# Nanobody variants against the DAGKc domain of sphingosine kinase B

The target, from *Dictyostelium discoideum* sphingosine kinase B: PKNRKIRILINPKSGKKESHNIFKEVEQLFKDSGIKMKLTVTMEPEHAKKIGFKSNIYKYDTVVFISGDGLLHEFINGLLSREDYEDAKKIPLALIPAGTGNGLANSIGLQDPMSAALAILRGFTKPLDVCIVQQPT

The starting nanobody: EVQLVESGGGVVQPGGSLRLSCAASGSTSSIFTMYWYRQAAGIERELIATIDDDGIAAYVDSVKGRFTISRDNSENTMYLQMNSLRAEDTGLYYCAAYSSWRRSDLGYWGQGTLVTVSS

Computed backbone of the complex, before any changes:
């Protein structure tokens, strides 16, 4: 049985109307698999950075981004600023790409939203260290 | 099931302050994110502020610096402190909450509390 709890961050402006449709498909898939979801729709620049810096990330099995690269990048920058960085960097991260220009998703092989969602269900996620190496800034 | 009740609306002069409350009751342990929306006459309801269960808040530009959202998880109550109120802040203010386990869309909505900013 899967009692997994995931945190989902969505930037509604990423992929425009596509992000909304992707979330509805992903949400149904995760619900059918018994996964509990906690959703945050970002509202402002650096909202994901604040979450990365301040939130209790350890209550989630994975943090999932339905976005382009920018939202993930903000979150990682916040996470890297934490005092507990050595533990926080181990959190499994997953990107479900929305729209075009998903350079990070392409470089780590997450090009199709439903393929990314199925990978999350099977527990295939990327550690933060892998994501840091693939982001030049 | 969760019920949300807003309070604190009223009539205030420009430059004044109001504090709105949103009290949650029922199955509140599943509430993760709470929201304030507002609706002026003839305009779509707009999201203006959010706060999650870690206390992390965000705001739209039009209220940033003037409004402060806060939350007391022990009392299941969310607040919106509104300072430096302007005529364009007039409207019906709703609170909303998203549960961590729901079918697709929305969590719960309050009935709204009216804020009127007029001289």
């Amino acid at each position: 049985p899967k009692n997994r709890k995931i945190r989902i961050l969505i930037n509604p402006k990423s992929g425009k109307k596509e992000s909304h449709n992707i979330f509805k498909e992903v949400e149904q898939l995760f619900k059918d698999s018994g996964i509990k979801m906690k959703l945050t729709v970002t509202m402002e620049p650096e909202h994901a950075k604040k979450i990365g810096f301040k939130s209790n990330i350890y209550k989630y099995d994975t943090v999932v981004f339905i976005s382009g690269d920018g939202l993930l990048h903000e979150f990682i920058n916040g996470l890297l600023s934490r005092e507990d960085y050595e533990d926080a960097k181990k959190i499994p991260l997953a990107l479900i790409p929305a729209g075009t220009g998903n350079g990070l998703a392409n470089s780590i092989g997450l090009q199709d939203p439903m393929s990314a969602a199925l990978a999350i269900l099977r527990g295939f996620t990327k550690p933060l260290d892998v994501c840091i190496v693939q982001q030049p800034t | 099931e969760v019920q949300l009740v807003e309070s604190g609306g009223g009539v205030v002069q420009p430059g004044g302050s109001l504090r709105l409350s949103c009290a949650a009751s029922g199955s509140t342990s599943s509430i993760f994110t709470m929201y304030w929306y507002r609706q002026a006459a003839g305009i779509e309801r707009e999201l203006i502020a959010t706060i999650d269960d870690d206390g992390i808040a965000a705001y739209v530009d039009s209220v940033k610096g003037r409004f402060t959202i806060s939350r007391d998880n022990s009392e299941n109550t969310m607040y919106l402190q509104m300072n430096s109120l302007r005529a364009e802040d007039t409207g019906l203010y709703y609170c909303a909450a998203y549960s961590s386990w729901r079918r697709s869309d929305l969590g719960y909505w309050g009935q709204g509390t009216l804020v009127t900013v007029s001289s």

The site spanned strands carrying target residues R7, K38 and L39, a loop with M43 and E44, and a lysine-rich stretch from H47 to K59. The binder's CDR2 made most of the initial contacts, pairing aspartates with basic side chains. Numbering runs sequentially along each chain, without an antibody scheme.

All structures were computed, and every binding outcome is a prediction from those models rather than a measurement. Each mutant was made from, and compared with, the best design so far, the incumbent.

## 1. F32K

The modelled interface after F32K was plausibly less stable. In CDR1, F32 had rested against the target's R7, K38 and L39; with lysine, no reliable binding arrangement emerged. Losing the ring and placing a positive charge beside basic residues probably both hurt. The start remained the incumbent.

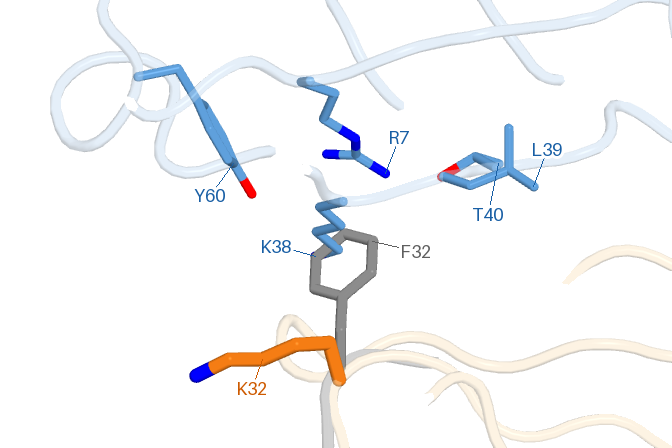
F32K near target R7, K38 and L39, with the old side chain gray, the new one orange and target residues blue. Throughout, dashed lines are the polar contacts of just the one model drawn; a bond that most other predictions lack is treated as absent in the text.

## 2. D52S and R103P

With D52S and R103P, predicted binding suffered, and the pair was dropped. The binder's D52 had formed a salt bridge with target R7, while R103 in CDR3 only grazed target E27 and Q28. Serine could not replace that charge pair, a plausible cause, but the mutant's placement was uncertain and the changes came together.

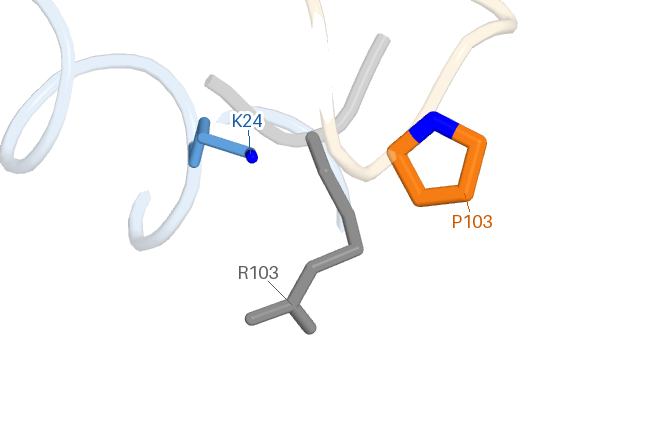
R103P near target K24, with the old binder superimposed on the new pose.

## 3. F32D and A58N

Introducing F32D and A58N decreased the binder's predicted affinity, so neither was kept. The CDR1 ring was gone again, and a polar amide replaced the CDR2 methyl that had nestled against target M43, E44 and H47. Aspartate might seem suited to the target's R7 and K38, yet the model found no convincing complex, and neither change could be blamed alone.

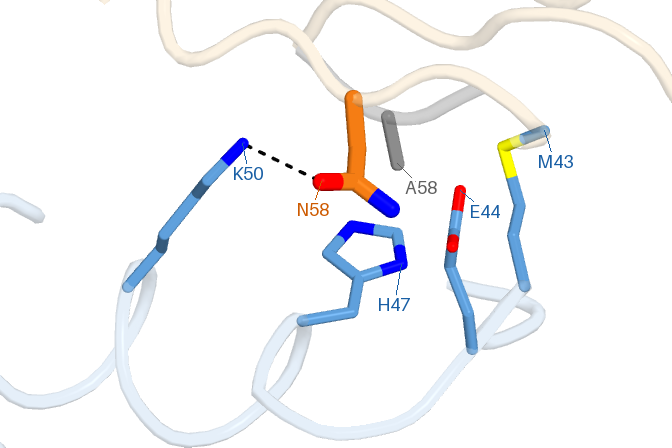
A58N beside target M43, E44, H47 and K50.

## 4. A58Y

For A58Y, the prediction was that binding held. Tyrosine still lay against target M43 and H47, and also reached P45, hydrogen-bonding to its backbone. The binder shifted, gaining hydrogen bonds to target T40, V41 and Y60 while losing contacts with S55, N56 and K59. These seemed to cancel, and the incumbent stayed.

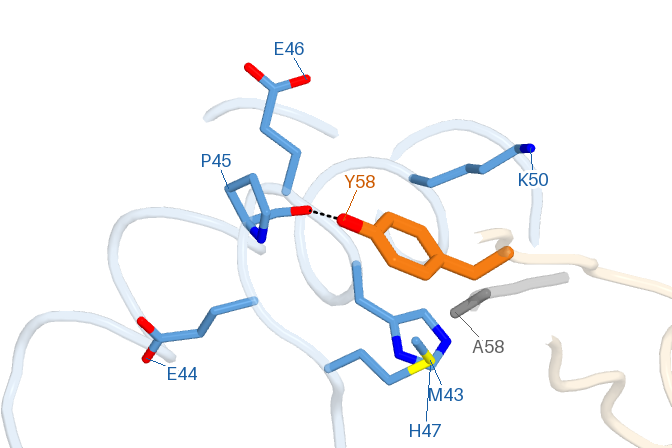
A58Y among target M43, E44, P45 and H47.

## 5. S30N and R103P

After S30N and R103P, the computed interface was plausibly more stable. Position 30 in CDR1 made no lasting contact before or after. Proline, however, settled against the target helix at F23 and E27, and binder S100 gained contact with target M37. A compact, rigid ring may have suited that partly aromatic surface better than a flexible arginine, although S30N could have contributed. Both were carried forward.

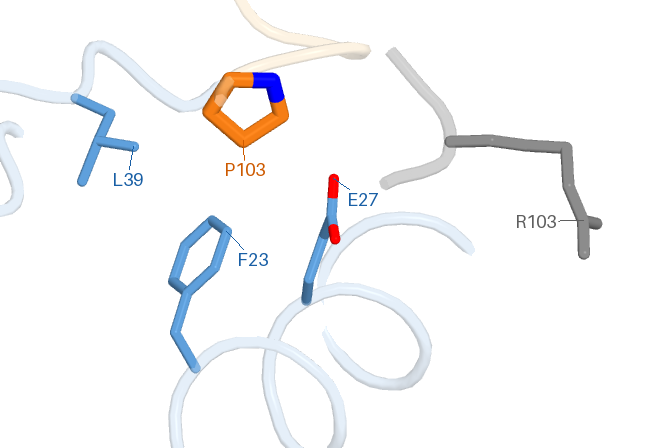
R103P by target F23, E27 and L39, with the old binder overlaid on the new pose.

## 6. Y98Q

With Y98Q, predicted binding improved. In the incumbent, this CDR3 tyrosine no longer touched the target consistently. Glutamine lay against target L39 and hydrogen-bonded to its backbone, while binder S100 formed a main-chain hydrogen bond with target M37. The amide probably helped seat CDR3 along the strand, outweighing the lost bond from binder Y59 to target E44. Y98Q joined the incumbent.

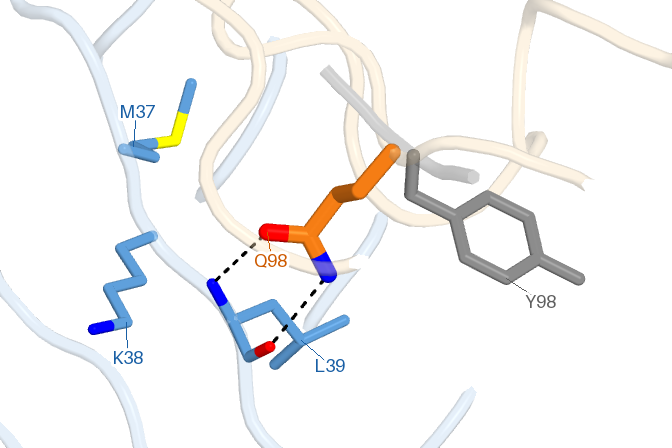
Y98Q alongside target M37, K38 and L39.

## 7. A58Y

Introducing A58Y into this newer binder left its expected affinity about the same, and it was not kept. The ring contacted target M43 and E44 but no longer H47, and binder L47 and T50 lost their hold on M43. The extra bulk apparently just redistributed the packing.

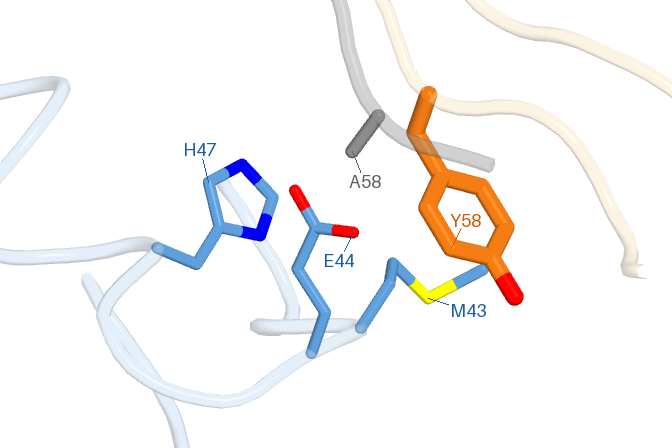
A58Y next to target M43, E44 and H47.

## 8. N30K and A58H

For N30K with A58H, predicted binding worsened sharply, and the incumbent stood. By now binder N30 had a hydrogen bond to target K36, and A58 still sat against target M43, E44 and H47. The mutant could not be placed with confidence. Repulsion between lysines or a poor fit for histidine could have been responsible, though size alone seemed unlikely, since tyrosine had been tolerated at 58.

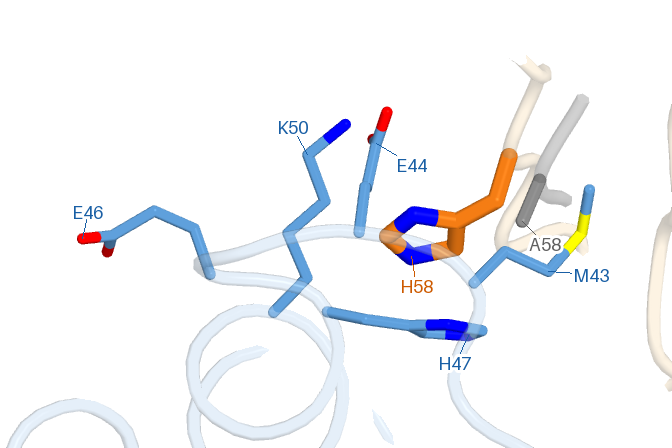
A58H near target M43, E44, H47 and K50.

## 9. D54I

The modelled interface after D54I was plausibly less stable, and the change was discarded. In CDR2, D54 had made salt bridges to target K38 and K59 and a hydrogen bond to the N56 backbone. Isoleucine merely leaned on target K54 and S55, and the bridge from binder D52 to target R7 also disappeared. This polar corner seemed a poor home for a branched hydrocarbon.

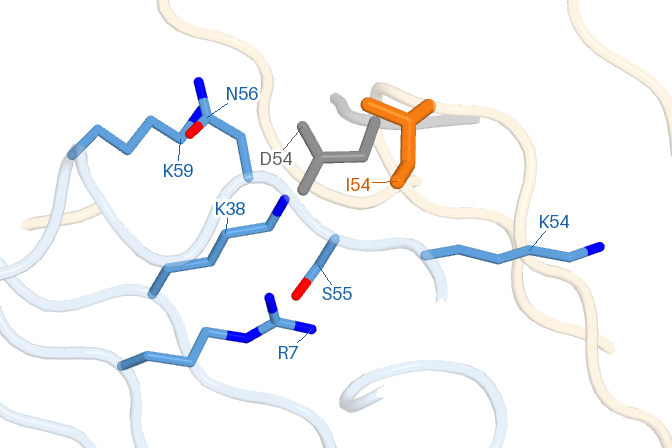
D54I amid target K38, K54, S55, N56 and K59.

## 10. F32Q and A58N

With F32Q and A58N, predicted binding was essentially unaffected. F32 had been lying against target K5, M37 and K38; glutamine kept the K38 contact and hydrogen-bonded to K5 and the M37 backbone. Asparagine gave up target M43 and E44 but bonded to H47 and K50. New polar contacts plausibly repaid the lost packing, and the incumbent stayed.

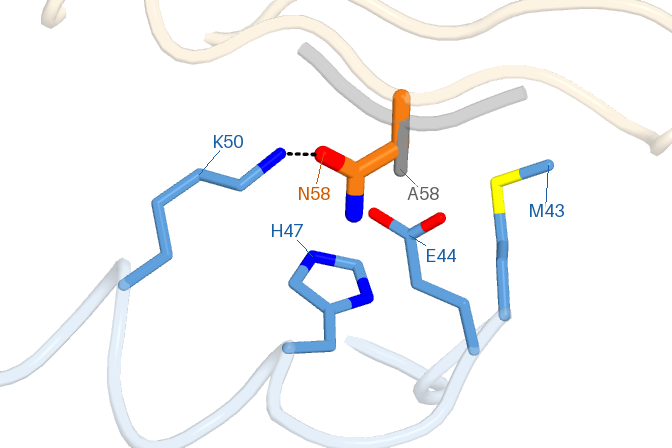
A58N with target M43, E44, H47 and K50.

## 11. D54N and W101Y

Introducing D54N and W101Y greatly decreased computed affinity, so both were dropped. Asparagine lost the salt bridges to target K38 and K59, making only a hydrogen bond to S55. In CDR3, tryptophan had covered target K31, G34, I35 and K36, whereas the smaller tyrosine reached only the lysines. Both loops appeared loosened, but their shares of the damage could not be separated.

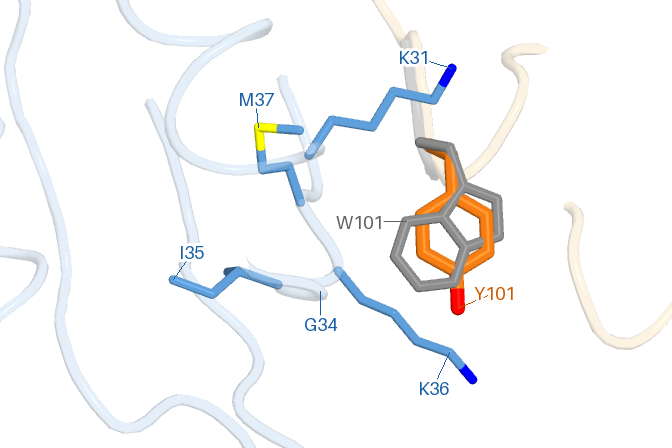
W101Y against target K31, G34, I35 and K36.

## 12. T33A

For T33A, the prediction was improved binding, and it was carried forward. This CDR1 threonine had only brushed target K38 and L39, and alanine made no persistent contact, so its own contacts did not explain the gain. Trimming it may have let other residues settle: binder F32 gained target R7, and binder W101 reached target K5 and K38, although N30 and S100 lost contacts with the target strand.

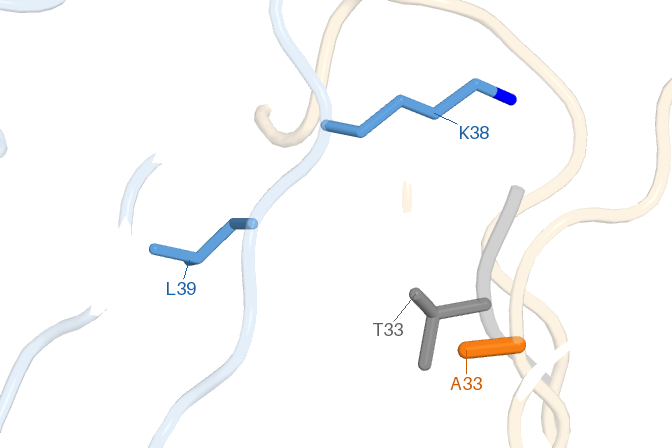
T33A near target K38 and L39.

## 13. Q98E

After Q98E, the modelled interface was plausibly as stable as before. Glutamate, which lacks glutamine's hydrogen-bond donor, lost the bond to the target's L39 backbone and scarcely reached that residue. The backbone bond from binder S104 to target E27 also went. Neither seemed essential here, but the incumbent kept Q98.

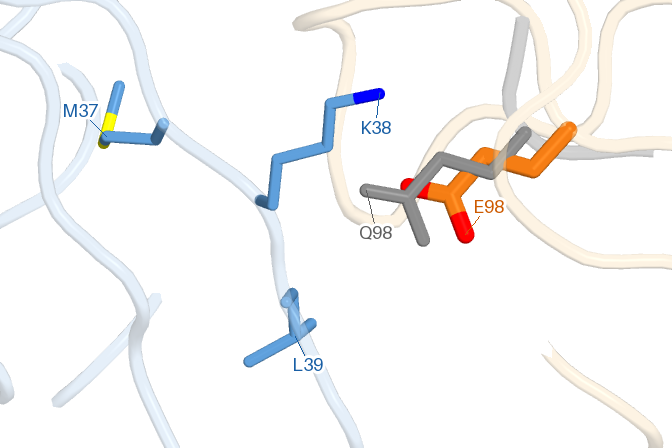
Q98E beside target M37, K38 and L39.

## 14. D54S

With D54S, expected binding hardly moved, and D54 stayed. In this incumbent the aspartate no longer formed salt bridges, only touching target S55 and bonding to the N56 backbone. Serine kept the S55 contact, and binder S100 gained a hydrogen bond to target K38. A small polar residue apparently sufficed in this setting.

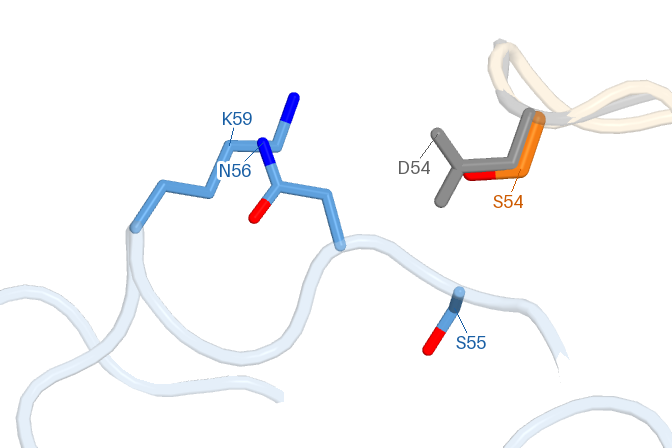
D54S near target S55, N56 and K59.

## 15. D52W

Introducing D52W decreased predicted affinity steeply, and the incumbent remained. The change removed the charge that paired with target R7, and no dependable complex emerged. A large indole probably crowded the interface as well.

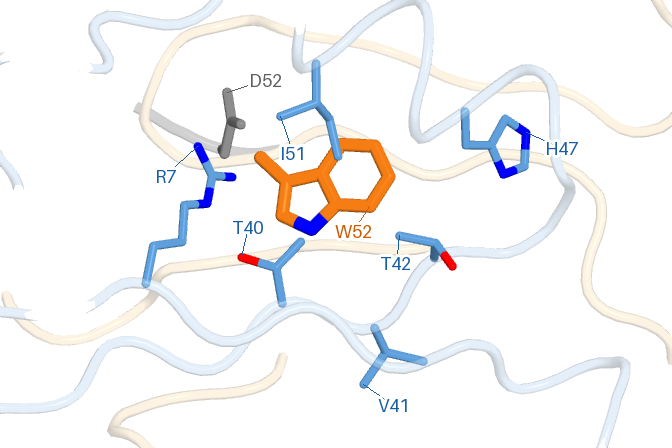
D52W among target R7, T40, H47 and I51.

## The resulting design

The best design overall was mutant 12: EVQLVESGGGVVQPGGSLRLSCAASGSTSNIFAMYWYRQAAGIERELIATIDDDGIAAYVDSVKGRFTISRDNSENTMYLQMNSLRAEDTGLYYCAAQSSWRPSDLGYWGQGTLVTVSS

It carried S30N, T33A, Y98Q and R103P and was predicted to bind far better than the start, with moderate confidence in the modelled interface.

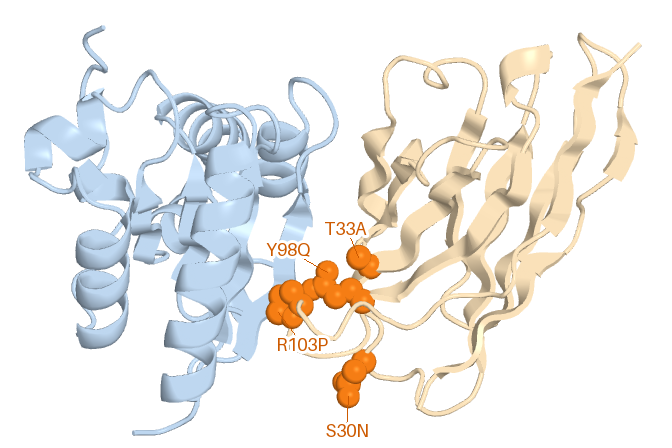
The final complex, with the target pale blue, the binder pale orange and side chains differing from the start as orange spheres.

## What this target wants from a binder

The predictions favored an acidic CDR2 facing the target's basic residues, above all binder D52 against target R7, with D53 paired to target K59. Binder I56 lay along the target helix at K50, I51 and K54, while binder L47, T50 and A58 gathered around target M43, and framework K64 paired with target E44.

In CDR3, the favored design placed a broad aromatic, W101, across the target's K36–K38 strand, with main-chain bonds to M37. Its compact P103 met target F23, M37 and L39, and its S104 bonded to target E27. Glutamine was preferred to tyrosine at binder position 98, with glutamate comparable, and alanine to threonine at 33. Position 58 accepted tyrosine without benefit, and amides at 32 and 58 were tolerated together.

On the binder, the models argued against replacing D52, putting lysine at 32 or putting isoleucine at 54. They also disfavored F32D with A58N, and especially N30K with A58H and D54N with W101Y, though those verdicts applied only to the pairs.